Student: The target is a rhodanese domain-containing protein from Actinomycetota: MAVGTNRRTLEELLDAARARIKQLEPAQAFAEAERGAVLIDIRSDFDRERDGIIPGSLHIPRTVLEWRLDPESSWRNPHVGGLDEQILLLCDHGFSSSFAAANLIDLGFARAGDIVGGFAAWQAAGLPTSPSPRYRRQPGEPAGMRPADP

The starting binder is a nanobody, numbered sequentially along its chain: QVQLVESGGGLVQAGDSLTLSCAASGRTDELYAMGWFRQHPGKEREFVASIRLHDGVTYYADSVKGRFTISRDDVKNMVYLQMNSLKPEDTAVYYCAARLYLRNLRLPKYYQYWGQGTQVTVSS

Predicted starting complex, target first:
């Protein structure tokens, strides 16, 4: 370690996060989801409206992810099961999801991981996508967080 | 947020055909799949058939393959179960179910919405 510095680079932080999680290629992630794994899309509403979604994925924006998954949180999403669930996170390109998955390991989700290359790689692989539905409040989501359902 | 209403049940004789219908209303645009389960007296609910709404791919329990057909009408938000060559062992309460997420389509625990059920009785 160099004298006078204790910082790590983004690459070092990303490598450290990825050492703690499982990363699956899009086709592998799809197969695991069909067997029962939970696909969680952590992208913004804007990205979903612009680019579309994975049909049947659960949407939890990155900014609230830990509150929506922690078993002791009053904001917990009831469609995510217990700590033994395999959780596979999806972001746009597979970077932010790696940090998020490492946080889920710390929360006790021992099978947390992400999708290599994110939504972009999912699309490039020809896997199912659909237009985003209009946003509606999900169970446990705070009131007023997003526009009301039309 | 989604309501499911089954219809079409009744008493029939072995060898007869019957069509069950399920009308879905409410926030149906987010549904990933719909399906049918049945419950024999004193037994757990068991998978019968399901259909993925984005591409129409269907799945069937082995016990009904070749006899039952699941289909849908997206305009009317209806799902149908055509039951042919009915047998006394098909006697059960049939439930329409719907789900939001991509998970194992054969397991009842992954379906968030359920109808009240419709009785099908097949006499010999």
């Amino acid at each position: 370690m160099a004298v006078g510095t204790n910082r790590r680079t983004l690459e070092e932080l990303l490598d450290a996060a990825r050492a703690r999680i499982k990363q699956l290629e899009p086709a592998q992630a799809f197969a695991e989801a069909e067997r029962g794994a939970v696909l969680i899309d952590i992208r913004s509403d804007f990205d979903r409206e612009r680019d579309g979604i994975i049909p049947g994925s659960l949407h939890i924006p990155r900014t609230v992810l830990e509150w929506r998954l922690d078993p002791e949180s009053s904001w917990r999403n009831p469609h995510v099961g217990g700590l033994d669930e395999q959780i596979l996170l999806l972001c746009d390109h597979g970077f932010s999801s790696s940090f998020a998955a490492a946080n889920l390991i710390d929360l006790g989700f021992a099978r947390a991981g992400d999708i290599v290359g994110g939504f972009a790689a999912w699309q490039a692989a020809g896997l199912p996508t659909s237009p985003s539905p209009r946003y509606r409040r999900q169970p446990g989501e705070p009131a007023g967080m997003r526009p009301a359902d039309p | 947020q989604v309501q499911l209403v089954e219809s079409g049940g009744g008493l029939v004789q072995a060898g007869d055909s019957l069509t069950l219908s399920c009308a879905a209303s409410g926030r149906t645009d987010e549904l990933y799949a719909m399906g049918w389960f049945r419950q024999h007296p004193g037994k757990e609910r068991e998978f019968v058939a399901s259909i993925r709404l984005h591409d129409g791919v269907t799945y069937y329990a082995d016990s009904v393959k070749g006899r039952f057909t699941i289909s849908r009408d997206d305009v009317k938000n209806m799902v149908y179960l055509q039951m042919n060559s009915l047998k006394p062992e098909d006697t059960a309460v049939y439930y329409c179910a719907a789900r939001l997420y991509l998970r194992n389509l054969r397991l009842p625990k992954y379906y968030q919405y359920w109808g009240q059920g419709t009785q099908v009785t097949v006499s010999s």

All structures and changes in binding here are computed predictions, not measurements.

How does Y59F rate as a substitution in the binder?

Tutor: Neutral, most likely, by the predictions. Y59 sits in the binder's CDR2 and only grazes target E34. Phenylalanine keeps the ring but lacks the hydroxyl, and makes no lasting contact with the target. There seems to be little to lose here, and the starting design remains the baseline.

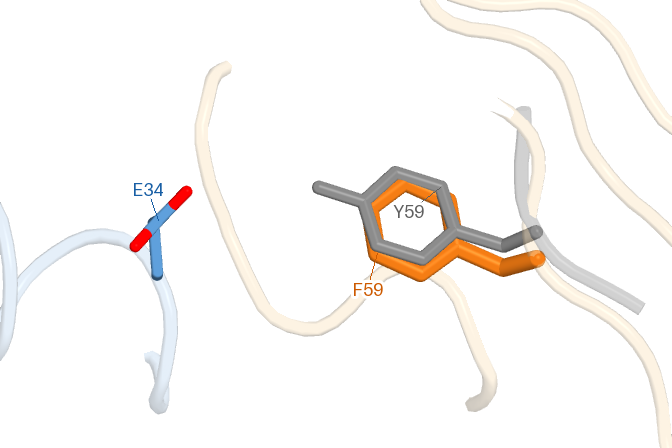
Y59F near target E34, with the old side chain in gray, the new one in orange and the target in blue. These views use one predicted model apiece and draw its polar contacts as dashes; the text follows the consensus of the predictions, so the two can differ.

Student: Could Y101H boost the binder's affinity for the target?

Tutor: No, it is predicted to reduce binding greatly. Y101, in CDR3, rests against target L58 and H79. Histidine keeps both contacts and even adds a hydrogen bond to the backbone of target G56. Presumably its smaller, more polar ring suits this patch too poorly for the extra bond to compensate.

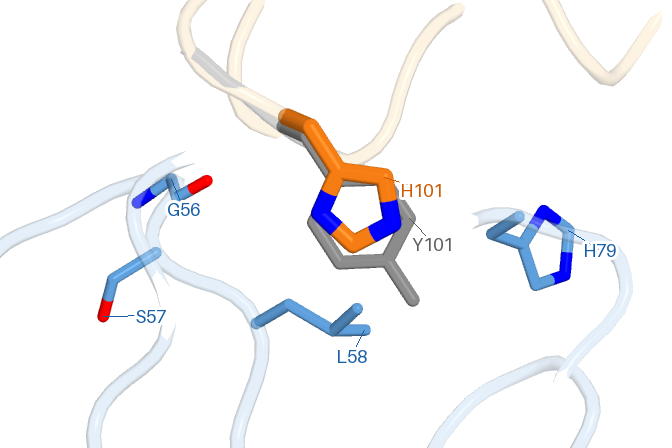
Y101H beside target G56, S57, L58 and H79.

Student: Is the binder worse than the baseline after Y101K?

Tutor: Yes, it is expected to bind far worse. The ring that lies against target L58 and H79 gives way to a flexible, positively charged chain. The mutant has no reliable modelled pose, so its contacts are unknown, but the cost of burying a charge beside leucine is a plausible cause.

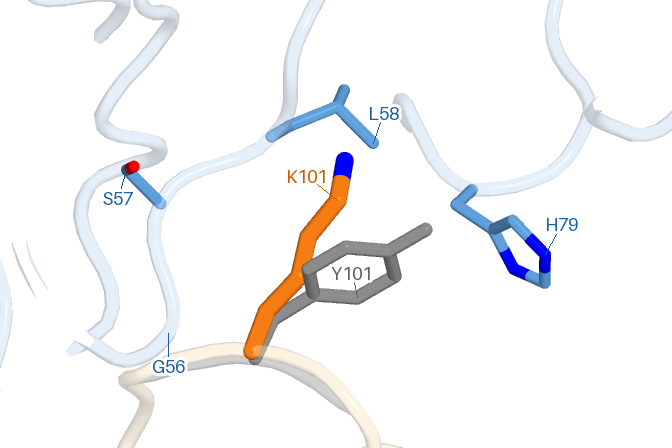
Y101K laid onto the earlier design's pose, with target G56, S57, L58 and H79.

Student: Is the D29F mutant worth pursuing for binding?

Tutor: No, its predicted binding is much worse. D29, in CDR1, forms a salt bridge with R136 in a target loop, and phenylalanine has no charge to offer the arginine. Losing that pairing may explain the drop, though the mutant cannot be placed on the target with confidence.

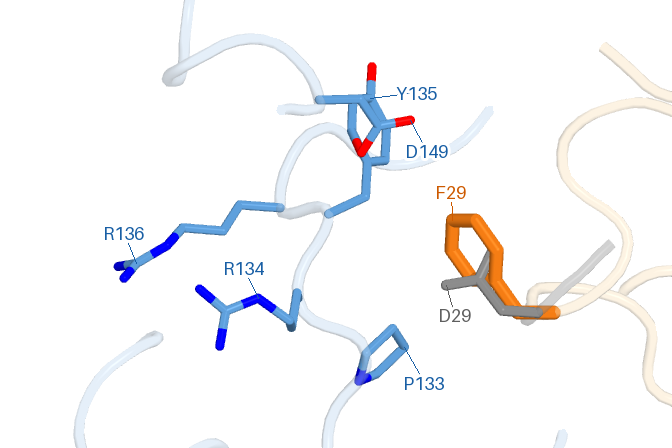
D29F with target P133, R134, Y135, R136 and D149.

Student: Is L102S favourable or unfavourable for binding?

Tutor: Strongly unfavourable, as modelled. L102, in CDR3, nestles against F30, A33 and E34 on a target helix and against target G56, with which it shares a backbone hydrogen bond. Serine keeps the G56 contacts but loses the helix, while binder R103 gains a contact with target V38. The backbone bond apparently needs a sizeable hydrophobic side chain to go with it.

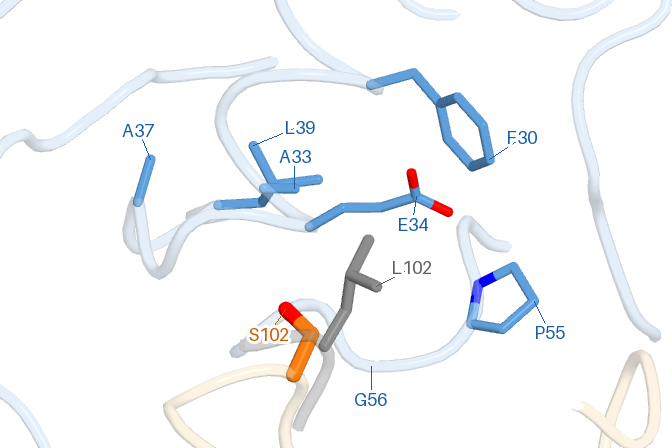
L102S among target residues including F30, A33, E34 and G56.

Student: Is binding lost with Y101I?

Tutor: Yes, predicted binding declines. Tyrosine reaches both L58 and H79 of the target, whereas isoleucine reaches only H79. This suggests that hydrophobicity alone is not enough, since a short, branched side chain cannot span the patch as a flat ring does.

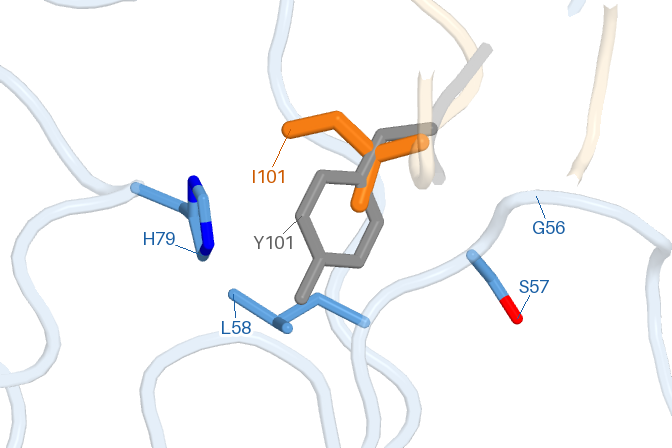
Y101I beside target G56, S57, L58 and H79.

Student: How would you rate L102M?

Tutor: Most likely neutral for computed binding, so leucine stays. Methionine meets the same target residues, F30, A33, E34 and G56, and preserves the backbone hydrogen bond. Set beside serine, it suggests that the helix needs nonpolar bulk but tolerates some variation in shape.

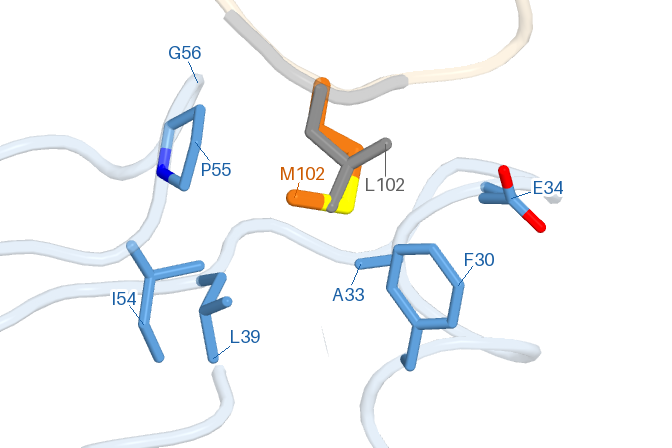
L102M among target residues including F30, A33, E34 and G56.

Student: Could Y101F strengthen binding?

Tutor: Yes, it is predicted to boost binding, and it becomes the baseline. Phenylalanine retains tyrosine's contacts with target L58 and H79 and adds one with P139, in a target loop. Only the hydroxyl is removed, so the site seems to prefer a wholly nonpolar aromatic ring, a natural partner for leucine and proline.

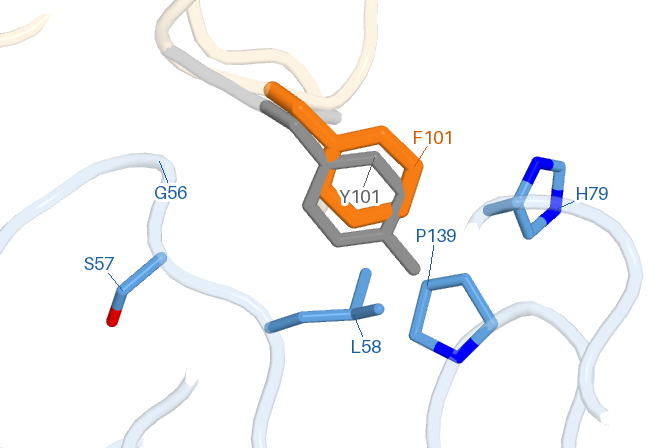
Y101F with target G56, S57, L58, H79 and P139.

Student: Does adding H54N make the binder worse than this baseline?

Tutor: No, it is expected to bind about the same, and the baseline keeps histidine. H54, in CDR2, lies against target P55 and P128, while the smaller asparagine touches only P55. The P128 contact therefore appears to contribute little.

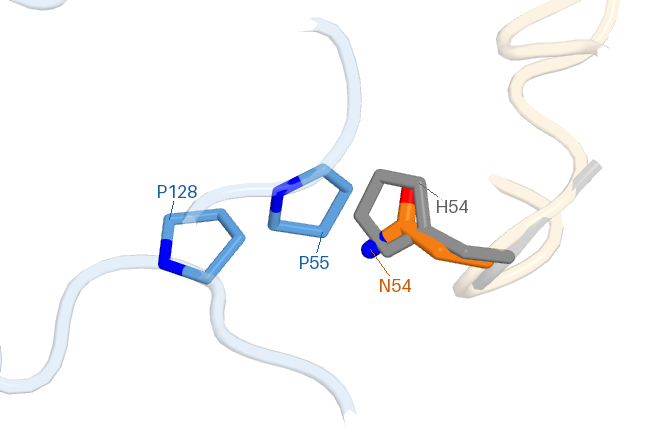
H54N next to target P55 and P128.

Student: Is R99A worth pursuing?

Tutor: Yes, its modelled binding is better, so the baseline is now R99A+Y101F. Neither arginine nor alanine at this CDR3 position has a persistent target contact, but nearby residues shift. Binder R103 trades its packing against target G36 for packing against A37 and V38, and gains a hydrogen bond to the A37 backbone. Binder N104 loses a backbone hydrogen bond with target E34. The benefit is probably indirect, with the small alanine perhaps letting the loop settle differently.

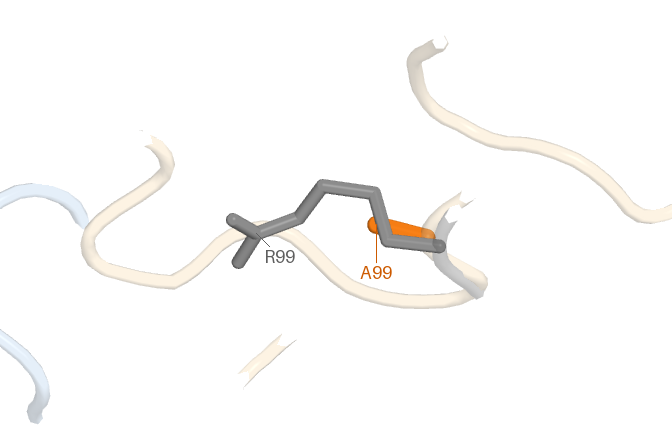
R99A, with no target residue close enough to be drawn.

Student: Would you call Y32S favourable or unfavourable?

Tutor: Unfavourable, by a wide predicted margin. Y32, in CDR1, covers target P55 and G56, whereas serine just brushes G56. Binder L102 also loses target F30 and A33, and binder H54 loses target P128. New contacts from binder E30, L100 and R103 to target Y135, H79 and G36, respectively, do not compensate. The ring may both grip the target and keep its neighbours seated.

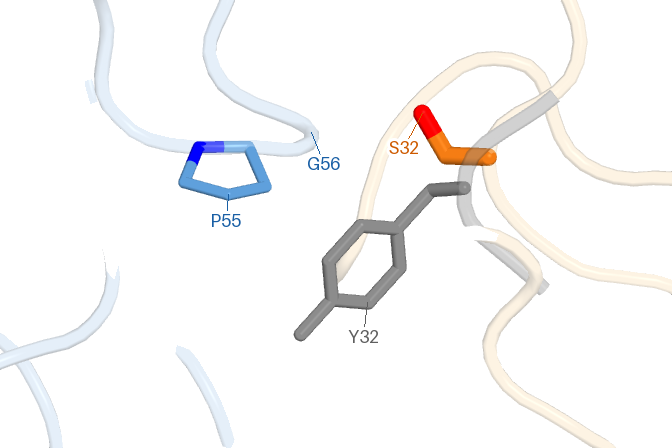
Y32S next to target P55 and G56.

Student: Does Q112V cost any binding?

Tutor: Yes, computed binding declines. Q112, in CDR3, only skims target H79, and valine actually packs against it. Elsewhere, binder H54 loses target P128, but H54N tolerates that loss, so the contacts do not readily explain this result.

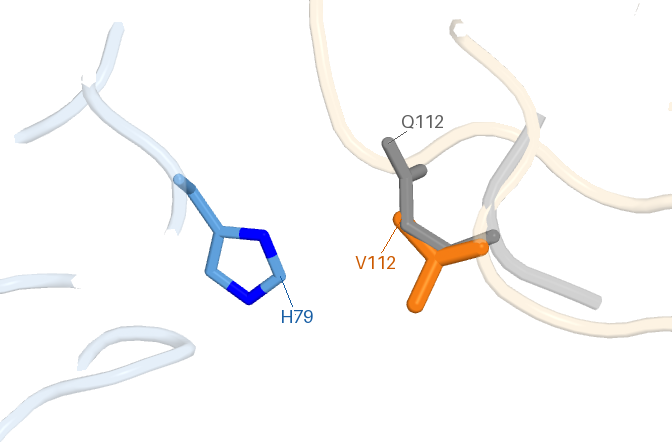
Q112V beside target H79.

Student: How does H54M rate?

Tutor: Neutral, most likely, in the predictions, and it is not carried forward. Methionine lies against target P55 and P128 just as histidine does. With polar asparagine and nonpolar methionine both tolerated, this position seems undemanding about chemistry.

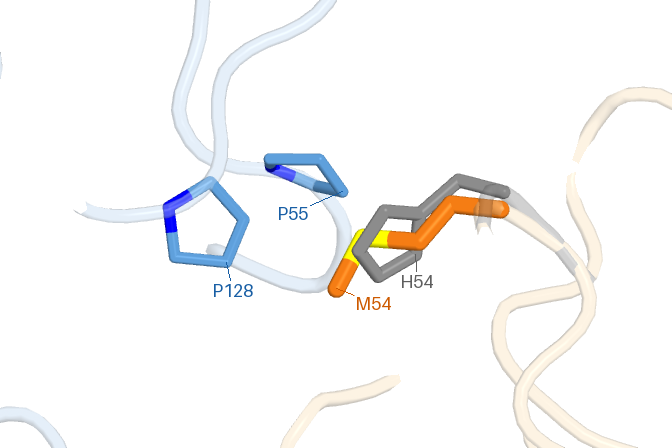
H54M next to target P55 and P128.

Student: Could Y59F boost binding on the R99A+Y101F baseline?

Tutor: No, binding is predicted to stay level. In this baseline, binder Y59 forms a hydrogen bond with target E34, and phenylalanine gives it up without finding another partner. Such a bond may be worth little if water can readily take its place.

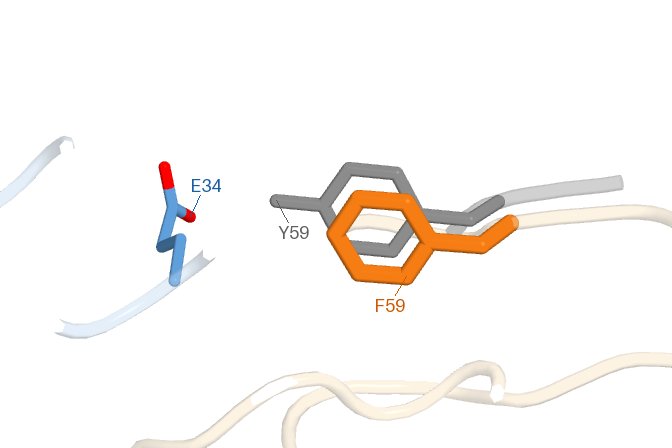
Y59F near target E34.

Student: Is the binder any worse after Y59S?

Tutor: No, modelled binding is about the same, and tyrosine stays. Serine likewise loses the bond to target E34 and holds no contact of its own. Binder R103 gains packing against target G36, while binder F101 loses target P139. Even the ring at position 59 looks dispensable, and the P139 contact may not be the whole reason Y101F helps.

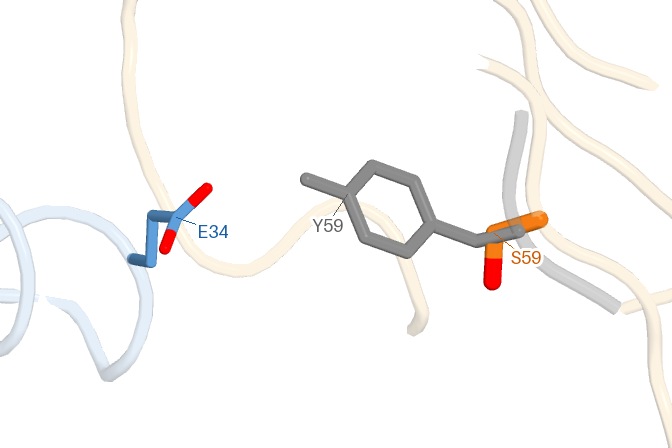
Y59S near target E34.

Student: Is R103M a mutant worth pursuing?

Tutor: No, it is expected to bind far worse. R103, in CDR3, forms a salt bridge with target E85, hydrogen-bonds to the target backbone at G36 and A37, and lies along A37 and V38. Methionine keeps only the V38 contact, although binder N104 regains its backbone bond with target E34. A long chain evidently cannot stand in for arginine's charged, hydrogen-donating tip.

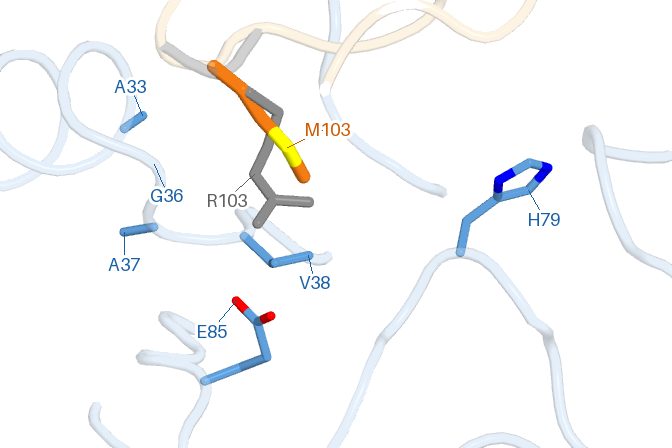
R103M among target residues including G36, A37, V38 and E85.

Student: Is D29W favourable or unfavourable?

Tutor: Unfavourable, according to the prediction. Tryptophan leans against target R136 in place of aspartate's salt bridge. An aromatic ring can interact well with arginine, but both aromatic substitutions here fall short, which suggests that the negative charge is the better partner.

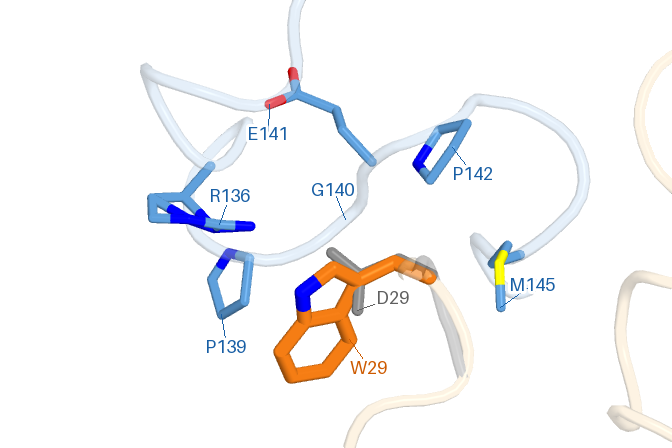
D29W with the old binder laid onto the new pose, among target residues including R136, P139 and M145.

Student: Is binding lost with F101D?

Tutor: Yes, predicted binding falls sharply. The ring that contacts target L58, H79 and P139 is replaced by a short, negatively charged side chain, and no dependable pose emerges. Since lysine also fares badly, this patch seems to reject charge of either sign.

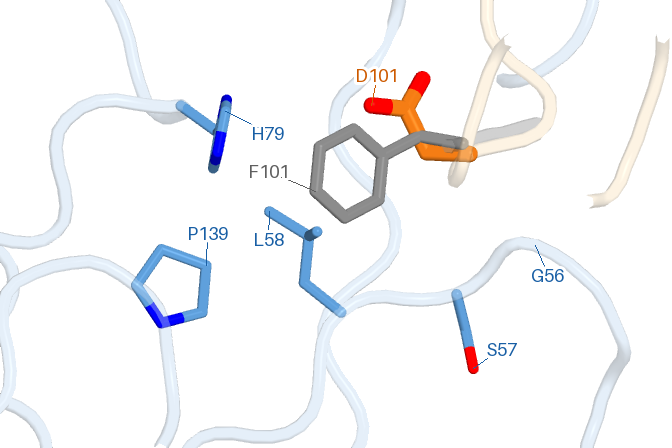
F101D with target G56, S57, L58, H79 and P139.

Student: Which design is best overall?

Tutor: R99A+Y101F, which is predicted to bind far better than the starting design and has a confidently modelled interface: QVQLVESGGGLVQAGDSLTLSCAASGRTDELYAMGWFRQHPGKEREFVASIRLHDGVTYYADSVKGRFTISRDDVKNMVYLQMNSLKPEDTAVYYCAAALFLRNLRLPKYYQYWGQGTQVTVSS

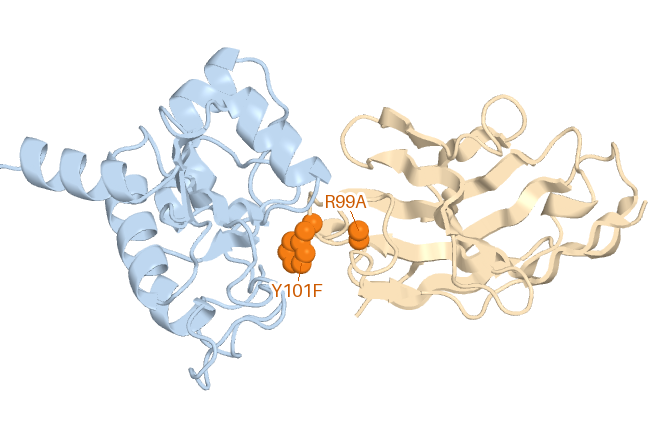
The whole final complex, with the target pale blue, the binder pale orange and the R99A+Y101F side chains as orange spheres.

Student: What does this target want from a binder?

Tutor: The predictions favour an interface built on three consecutive CDR3 residues. Position 101 does best with a nonpolar aromatic ring against target L58, H79 and P139. Position 102 needs a hydrophobic chain such as leucine or methionine against target F30 and A33. Position 103 calls for arginine, which reaches target E85 and the backbone of G36 and A37. Alanine at binder position 99 appears to support this arrangement indirectly.

In CDR1, they favour aspartate at 29 opposite target R136, and tyrosine at 32 over target P55 and G56. Binder positions 54 and 59 accept the substitutions tried, without gain. The predictions argue against charge, histidine or isoleucine at 101, serine at 32 or 102, removing the charge at 29 or 103, and valine at 112.